Antibody Fv mutants against a bacterial aminotransferase class III-fold PLP-dependent enzyme

The target is a bacterial aminotransferase class III-fold pyridoxal phosphate-dependent enzyme, or one domain of it: MDSVHVGGIGGTFGGNPVACAAALSVLDIMEDEKLPQRAIQIGEKINTMVKGIMNSCPWISGIRGLGAMQGIVIIDKDHEPDKEHTSRIHQYALENGLIMITAGTDGNVIRTLMPLTIRDNELDQSLEILSNALRVP

The starting binder is an antibody Fv with a heavy chain (HC) and a light chain (LC), each numbered sequentially from its first residue: VH: QVQLQQSGPELVKPGASVKISCKASGYTITEYALSWVKQRPGEGPEWIGRIIISKGRTSSTGKFKDKATLTADKSSNTAYIHLSSLTSEDSAVYFCARFYYSPKTSYWGQGTTLTVSS VL: DIQMTQSPASLSASVGEAVTITCRLSENTDKGVAWYQQKQGKSPQLLVYRASFLAEGVPSRFSGSGSGTQFSLKINSLQPEDFGTYYCQHAEIRPYTFGGGTKLEIK

This is the structural model for those sequences.
């Protein structure tokens, strides 16, 4: 099966957004507690922020992922995938300095790209940008 | 104030067809998907399917694909369920419903009782 | 299709007691469930959505919890108006399946 290289998560801003979803099946890193612990911490912070705003953002269907690579699912008022709204969220984040991938068969998933070496203050800044982006109607 | 007002009770013979209406007020039916739900006495609700009028799409469970047809009339702000080839198993209360998205609630019609009797 | 199993099928409790109703899904969808209250002869009324968020106007004595395949609705300090039938619903991925219900009777 495919694997994700550290710091080499697929997709670039200037090229095709390439989904890294297939790499989510790699679970072998659980035996290195230092790397999984930081990834888990980053993922938990993302999850906590997203769940804290879901009540006011009905277009956020859910969040799922492995460690720092989280997918945030965007839906329309009919509970269908909302590619256009996903694109607006992605563009807002990009314009404010946060690079992410759009993913999913229907283009309605925001995939986070935080490197495992991100400093806590940079992570907090990224989460603020992400939170503001997710609130775009 | 959002309201879904359904047509009145129906008493029909086996083999007949019936059309139940659901008139919306307080919003335009093209704005949100509208679902239909069947509930027989003493049983839980059963989702039949939904119509997304703005997208021209309907969906239903396999159990109902040959039983129920979902339509709408934008000019009267009214959705319909057409039930065909009725049997006693079709006797139930039928609801139209707009499930949660925004605001943080759901809207249900008052229900239409269908009795299929020889 | 997702199957929803509620338990218990019925229960009785006194005013002021707390009760918990459970809903088990046949598989994990990574989504929450909705909870409804239905009075006899009336349409269902939404209580909880996305597992844990209270719907508009719902008293705080209601709370939802759970994830994966196991979800619960708790009613603290039961009131006389809480008697009725409660349903869970898988409301975010089609088909929008309901559980079989839990009838709550006040002693």
């Amino acid at each position: 099966m495919d694997s994700v290289h550290v710091g080499g998560i697929g997709g670039t801003f200037g090229g095709n957004p390439v989904a890294c979803a297939a790499a989510l099946s790699v679970l072998d890193i659980m035996e290195d507690e230092k790397l999984p612990q930081r990834a888990i911490q980053i993922g938990e912070k993302i999850n906590t922020m997203v769940k804290g705003i879901m009540n006011s953002c009905p277009w956020i269907s859910g969040i799922r992922g492995l460690g720092a690579m989280q997918g945030i699912v965007i839906i329309d008022k009919d509970h269908e995938p909302d590619k256009e709204h996903t694109s607006r969220i992605h563009q807002y984040a990009l314009e404010n300095g946060l690079i992410m991938i759009t993913a999913g068969t229907d283009g309605n998933v925001i995939r986070t790209l935080m490197p495992l070496t991100i400093r806590d203050n940079e992570l907090d800044q990224s989460l603020e940008i992400l939170s503001n982006a997710l609130r775009v109607p | 104030q959002v309201q879904l007002q359904q047509s009145g009770p129906e008493l029909v013979k086996p083999g007949a067809s019936v059309k139940i209406s659901c008139k919306a007020s307080g919003y335009t039916i093209t704005e949100y998907a509208l679902s239909w739900v069947k509930q027989r006495p003493g049983e839980g609700p059963e989702w039949i399917g939904r119509i997304i009028i703005s997208k021209g799409r309907t969906s239903s469970t396999g159990k109902f694909k040959d039983k129920a047809t979902l339509t709408a009339d934008k000019s009267s702000n009214t959705a319909y369920i057409h039930l065909s080839s009725l049997t006693s198993e079709d006797s139930a209360v039928y609801f139209c419903a707009r499930f949660y998205y925004s605001p943080k609630t759901s809207y249900w019609g008052q229900g239409t009782t269908l009795t299929v009797s020889s | 299709d997702i199957q929803m199993t509620q338990s218990p099928a019925s229960l009785s409790a006194s005013v002021g007691e707390a009760v918990t109703i459970t809903c088990r899904l046949s598989e994990n969808t990574d989504k929450g469930v909705a909870w409804y209250q239905q009075k006899q002869g009336k349409s269902p009324q939404l209580l909880v959505y996305r597992a844990s968020f209270l719907a508009e106007g719902v008293p705080s004595r209601f709370s939802g919890s759970g994830s994966g395949t196991q979800f619960s609705l708790k009613i603290n300090s039961l009131q006389p108006e809480d008697f009725g039938t409660y349903y869970c619903q898988h409301a975010e991925i089609r088909p929008y399946t309901f559980g079989g219900g839990t009838k709550l009777e006040i002693k």

Structures and binding effects alike were computed, not measured: a structure prediction model proposed each complex, and each effect was judged from how the model scored the interface.

1. The starting binder served as the first reference, and the first mutant carried HC Ile52Asn, in CDR-H2. Ile52 had packed against the target's Asp78 and Glu80. Making this change in the binder was predicted to bring binding down, so the reference stayed. The model did not settle on a placement for the mutant that could be trusted, so there were no new contacts to read. The likely reason is that asparagine, shorter and polar, could not replace the greasy contact isoleucine had made alongside those two acids.

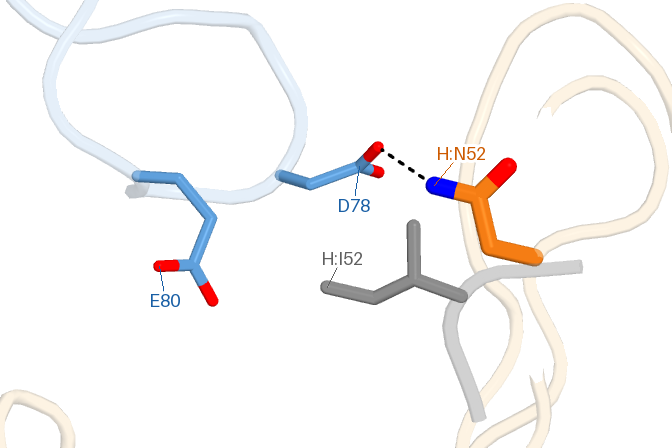
Close-up of HC Ile52Asn, with the old side chain in gray, the new one in orange and the target's Asp78 and Glu80 in blue. Dashes in these pictures mark polar contacts in a single prediction; only those that persist from model to model count as bonds in the text.

2. The next change was HC Ala33Lys, in CDR-H1. Ala33 had sat close against the target's Asp78 and bonded to it through its own backbone. Here Ala33Lys was predicted to lower binding, and by a large margin. The reference was kept. Again the model gave no placement it was confident in. On charge alone, lysine should have liked Asp78, so the likelier problem was size: a long side chain where a very small one had fitted closely.

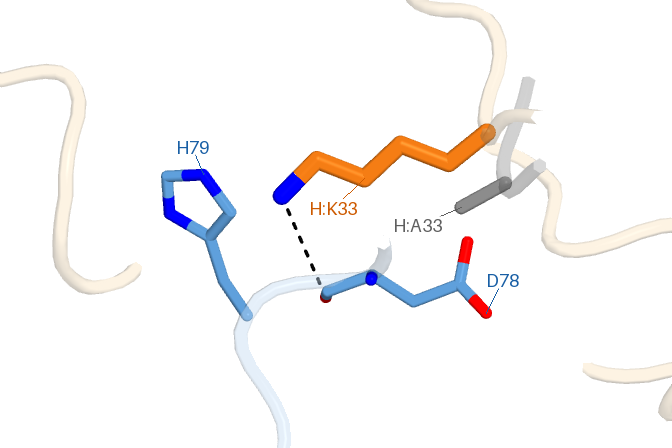
Close-up of HC Ala33Lys, with the target's Asp78 and His79.

3. The third mutant had HC Tyr101Ala, in CDR-H3. Tyr101 had lain across four target residues: Pro58, Trp59, Asp76 and Lys77. Here is the call for Tyr101Ala: predicted binding was down, and the reference did not move. Alanine made no lasting contact with the target. The inference is simple: a methyl group was too small to cover the surface that the broad aromatic ring had covered.

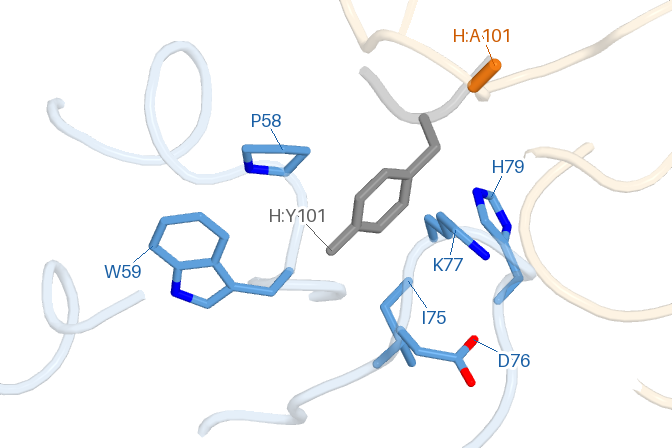
Close-up of HC Tyr101Ala, with the target's Pro58, Trp59, Ile75, Asp76, Lys77 and His79.

4. Then came HC Tyr32Glu, in CDR-H1. Tyr32 had packed its ring against the target's Lys77, and glutamate offered that lysine an opposite charge instead. With this change made, binding was predicted to go down, and the reference carried on unchanged. No dependable placement came out, so we could not see whether glutamate ever met Lys77. Probably the attraction, if it formed, did not make up for losing the ring.

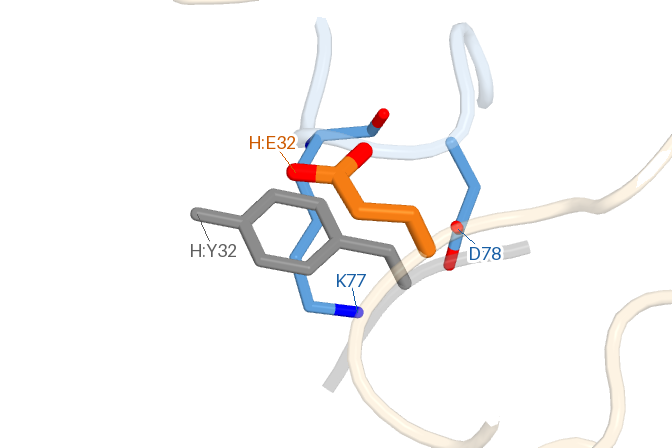
Close-up of HC Tyr32Glu, with the target's Lys77 and Asp78.

5. The light chain came next, with LC Arg50Tyr in CDR-L2. The Arg50 side chain had hydrogen-bonded to the target's backbone at Met54, Pro58 and Ile60, and had also packed on Met54 and Pro58. Here Arg50Tyr was predicted to keep binding about steady, and with no gain the reference was retained. The contacts, though, were quite different. Tyr50 packed against the target's Ser61, Gly62, Ile63, Arg64 and Val73, while HC Lys104 picked up Pro58 and LC Phe53 picked up Lys51. The new packing may have paid for the lost hydrogen bonds.

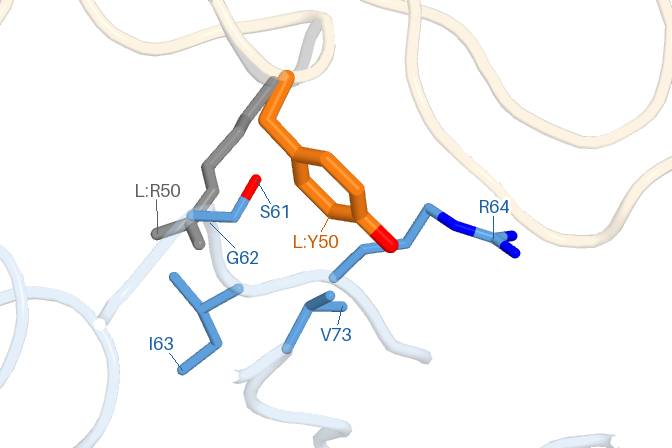
Close-up of LC Arg50Tyr, the old binder laid onto the new pose, with the target's Ser61, Gly62, Ile63, Arg64 and Val73.

6. LC Phe53Thr was also in CDR-L2. Phe53 had packed on the target's Met54 and Asn55, at the end of a helix. Here is the call for Phe53Thr: binding was predicted to be down, and the reference stood. The model offered no pose worth reading for contacts. Threonine is much smaller than phenylalanine and has no ring, so it probably left Met54 poorly covered.

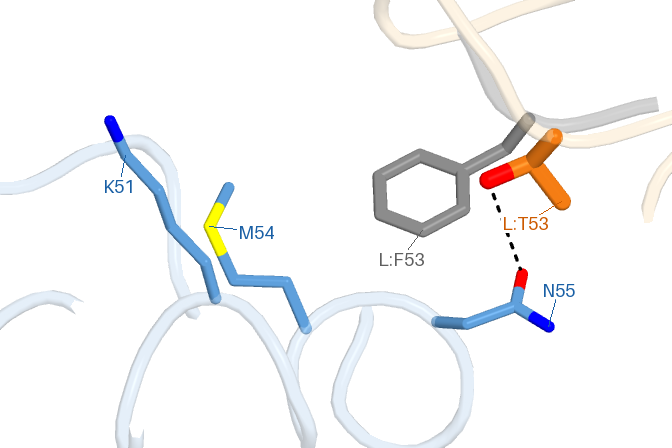
Close-up of LC Phe53Thr, with the target's Lys51, Met54 and Asn55.

7. We returned to CDR-H1 with HC Tyr32Leu. This was the same tyrosine that had packed on the target's Lys77, now exchanged for a greasy side chain without a ring. If you made this change, the prediction was that binding would go down, so the reference remained in place. Once more the placement was too uncertain to interpret. Leucine is hydrophobic, so hydrophobicity alone was apparently not enough here. The flat aromatic ring may have been what mattered beside Lys77.

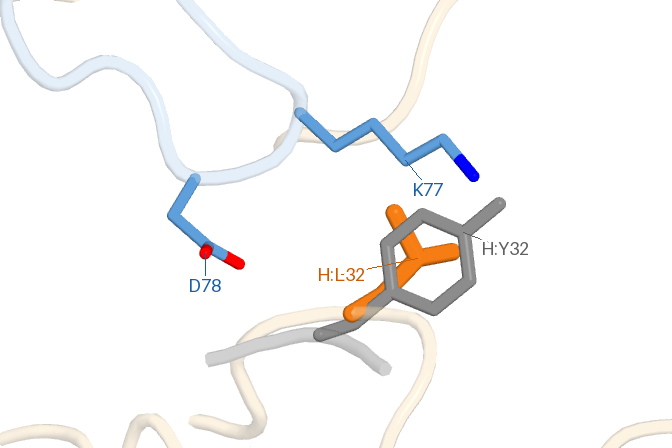
Close-up of HC Tyr32Leu, with the target's Lys77 and Asp78.

8. The same position was tried once more, as HC Tyr32Phe. This kept the ring that had packed on the target's Lys77 and removed only the hydroxyl. Here Tyr32Phe was predicted to hold binding roughly level, and the reference kept its tyrosine. Phe32 packed on Lys77 just as Tyr32 had. Taken with the glutamate and leucine mutants, this suggests that the ring did the work and the hydroxyl added little.

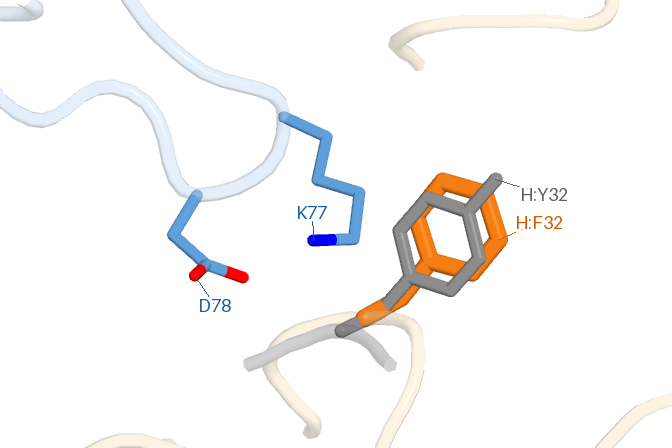
Close-up of HC Tyr32Phe, with the target's Lys77 and Asp78.

9. HC Thr28Ser was a small change near the start of CDR-H1, trimming one methyl group. Thr28 had made no steady contact with the target. Here is the call for Thr28Ser: predicted binding was up, and this mutant became the new reference. Ser28 made no steady contact either, so the contacts do not explain the gain. An indirect effect on the loop is possible, but nothing we saw showed one.

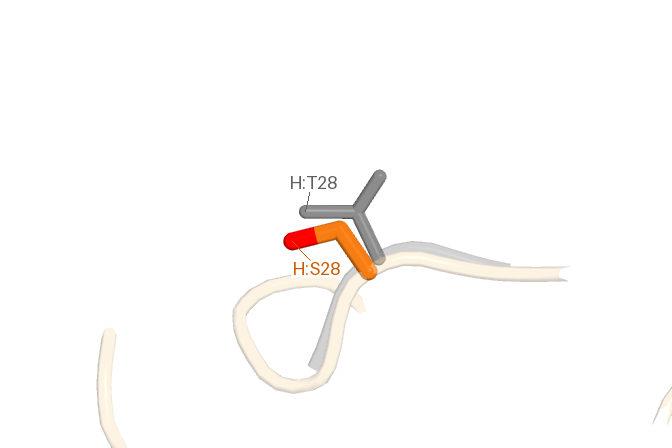
Close-up of HC Thr28Ser, where no target residue is close enough to be drawn.

10. With Ser28 now in the reference, the next change was LC Phe53Asn, at the CDR-L2 position that had packed on the target's Met54 and Asn55. Making it was predicted to take binding down, and the reference was not replaced. Asn53 did find a partner: it hydrogen-bonded to the target's Asn55 and packed on it. Contact with Met54 was gone, however, and one polar bond probably did not repay the lost hydrophobic cover.

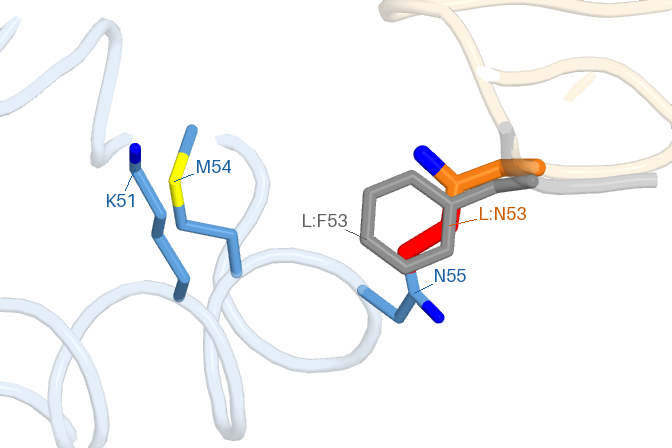
Close-up of LC Phe53Asn, with the target's Lys51, Met54 and Asn55.

11. In CDR-L1, the mutant carried LC Lys31Ile. Lys31 had hydrogen-bonded to the target's Ser61, a bond that isoleucine's side chain cannot make. Here Lys31Ile was predicted to raise binding, and by a large margin, so it joined Ser28 in a new reference. Ile31 itself only grazed Ser61. The gains appeared elsewhere: HC Lys55 formed a salt bridge with Glu80, HC Phe99 packed on His79, and the backbone of LC Glu92 bonded to His79. Those contacts may account for the better score, but why this change brought them about is not clear.

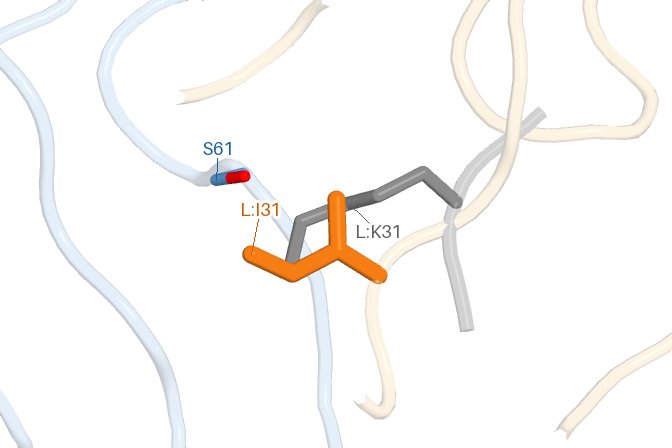
Close-up of LC Lys31Ile, with the target's Ser61.

12. Right next door was LC Gly32Ser. Gly32 had made no steady contact with the target. Here is the call for Gly32Ser: binding was predicted to be down, and the reference held. Ser32 touched nothing steadily either, but two contacts disappeared elsewhere: HC Phe99 on His79, and the HC Lys104 side chain's hydrogen bond to the backbone of Asn55. Glycine allows a loop more freedom than serine does, so the change may have altered the loop's shape.

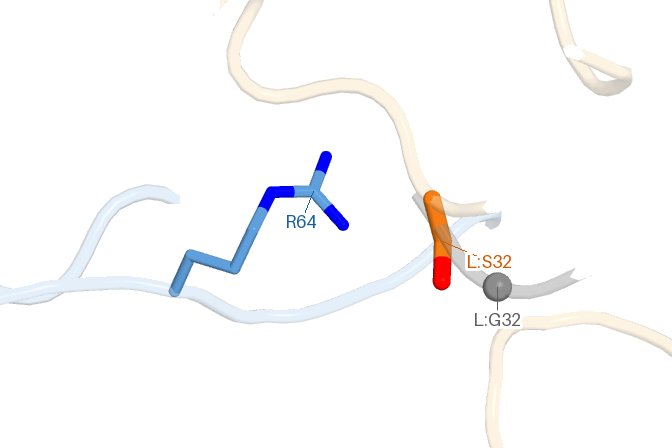
Close-up of LC Gly32Ser, with the target's Arg64.

13. In CDR-L3, the change was LC Glu92Arg. Glu92 had used its side chain to hydrogen-bond to the target's Ser61 and its backbone to bond to His79. With arginine there, binding was predicted to go down a long way, and the reference was left alone. Arg92 held neither contact. HC Phe99 and HC Tyr100 lost their packing on His79, and LC Tyr96 lost its bond to that residue's backbone. Some replacements appeared: HC Tyr101 on His79, HC Ser102 on Pro58, and LC Arg50 to the backbone of Met54. Swapping a negative side chain for a longer, positive one probably disturbed this crowded spot.

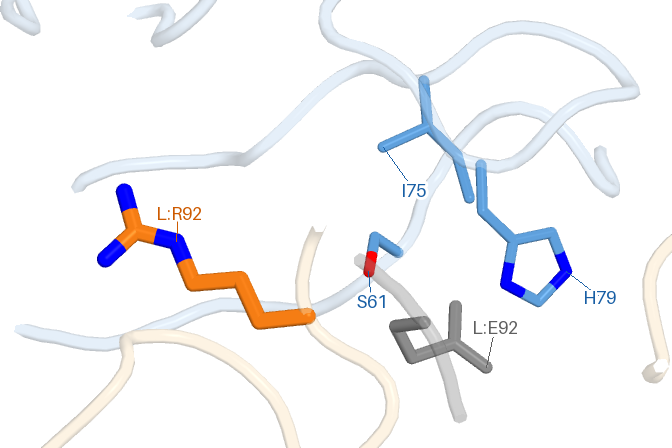
Close-up of LC Glu92Arg, with the target's Ser61, Ile75 and His79.

14. HC Tyr100Pro brought us back to CDR-H3. Tyr100 had bonded to the target's His79 through its backbone and packed on it as well. Here Tyr100Pro was predicted to lower binding, and the reference went forward as it was. Pro100 kept the backbone bond but not the packing. HC Phe99 and the backbone of LC Ala91 also let go of His79, and LC Glu92 lost Ser61, while HC Ser102 and LC Arg50 gained packing on Pro58. Losing the aromatic ring beside His79 is the likeliest cause.

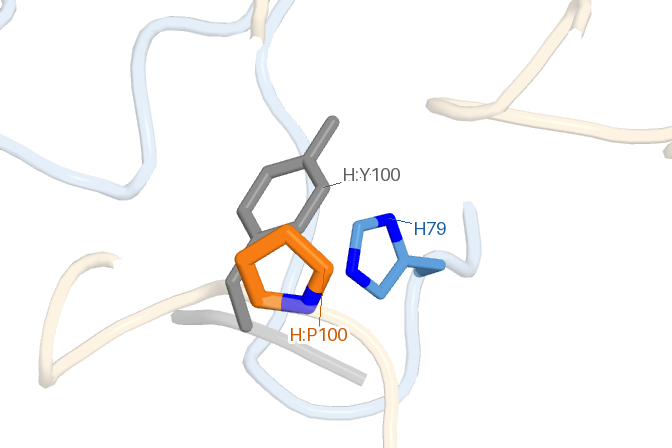
Close-up of HC Tyr100Pro, with the target's His79.

15. LC Phe53Asn was then repeated, this time in the reference that also carried Ile31. There, Phe53 had packed on the target's Lys51, Met54 and Asn55. Here is the call for Phe53Asn in this setting: predicted binding was down, and the reference stayed put. Asn53 now made only slight contact with Asn55, without the hydrogen bond seen earlier. A small polar side chain again seemed a poor stand-in for the large aromatic one.

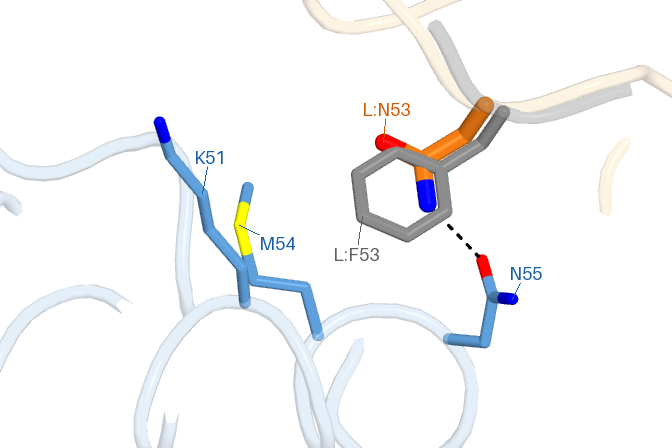
Close-up of LC Phe53Asn, with the target's Lys51, Met54 and Asn55.

16. The last mutant carried LC Thr29Val, in CDR-L1. Thr29 had come only marginally within reach of the target's Arg64. If you made this change, binding was predicted to go down, and far down, so the reference was final. Val29 had the same marginal contact, which therefore explains nothing. The losses lay elsewhere: HC Lys55 with Glu80, HC Phe99 with His79, and the backbone bond from LC Ala91 to His79. Valine has nearly threonine's size but no hydroxyl, so a lost polar interaction within the binder is one possibility.

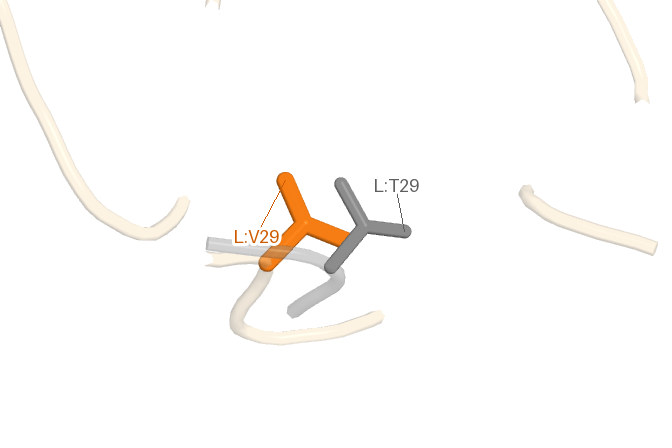
Close-up of LC Thr29Val, where no target residue is close enough to be drawn.

The best design was therefore the reference set by the eleventh mutant, with two changes from the start, HC Thr28Ser and LC Lys31Ile, and its predicted binding was far better than the starting binder's: VH: QVQLQQSGPELVKPGASVKISCKASGYSITEYALSWVKQRPGEGPEWIGRIIISKGRTSSTGKFKDKATLTADKSSNTAYIHLSSLTSEDSAVYFCARFYYSPKTSYWGQGTTLTVSS VL: DIQMTQSPASLSASVGEAVTITCRLSENTDIGVAWYQQKQGKSPQLLVYRASFLAEGVPSRFSGSGSGTQFSLKINSLQPEDFGTYYCQHAEIRPYTFGGGTKLEIK

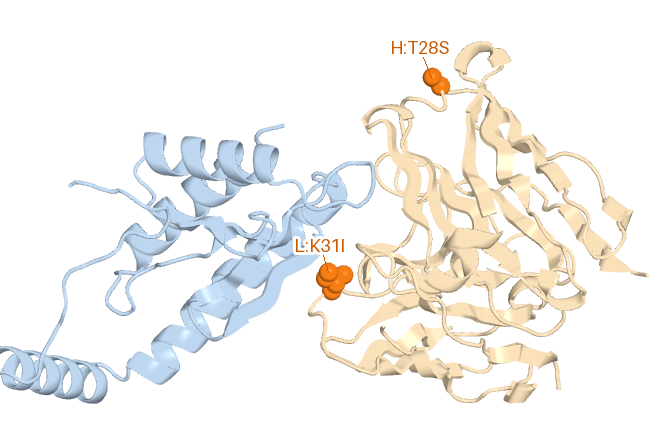
The whole final complex, with the target in pale blue, the binder in pale orange and the side chains that differ from the start as orange spheres.

So what did this target want from a binder, as far as the predictions go? They favored an aromatic ring at HC 32, against Lys77, where tyrosine and phenylalanine did equally well and leucine and glutamate did not. They favored large aromatics at HC 101, over Pro58 through Lys77, and at LC 53, over the helix end at Met54 and Asn55. HC 100 seemed to want its tyrosine beside His79. HC 33 needed to stay small, and HC 52 did better greasy than polar, though only one replacement was tried at each.

The acidic stretch of Asp76, Asp78 and Glu80 was met by HC Arg50, Lys55 and Arg57. Those basic residues suit it by charge, but none was tested by a change. LC Arg50 was more forgiving, since tyrosine served about as well by using other contacts.

The light chain's first loop deserved care. Isoleucine was strongly favored over lysine at LC 31, while changes at LC 29 and 32 hurt although neither residue had much contact of its own. At LC 92, the predictions warned against replacing glutamate with arginine. The gain from serine at HC 28 is worth keeping, but it remained unexplained. What to avoid, then, was trimming the aromatic residues, crowding HC 33, and judging a loop position only by what it touches.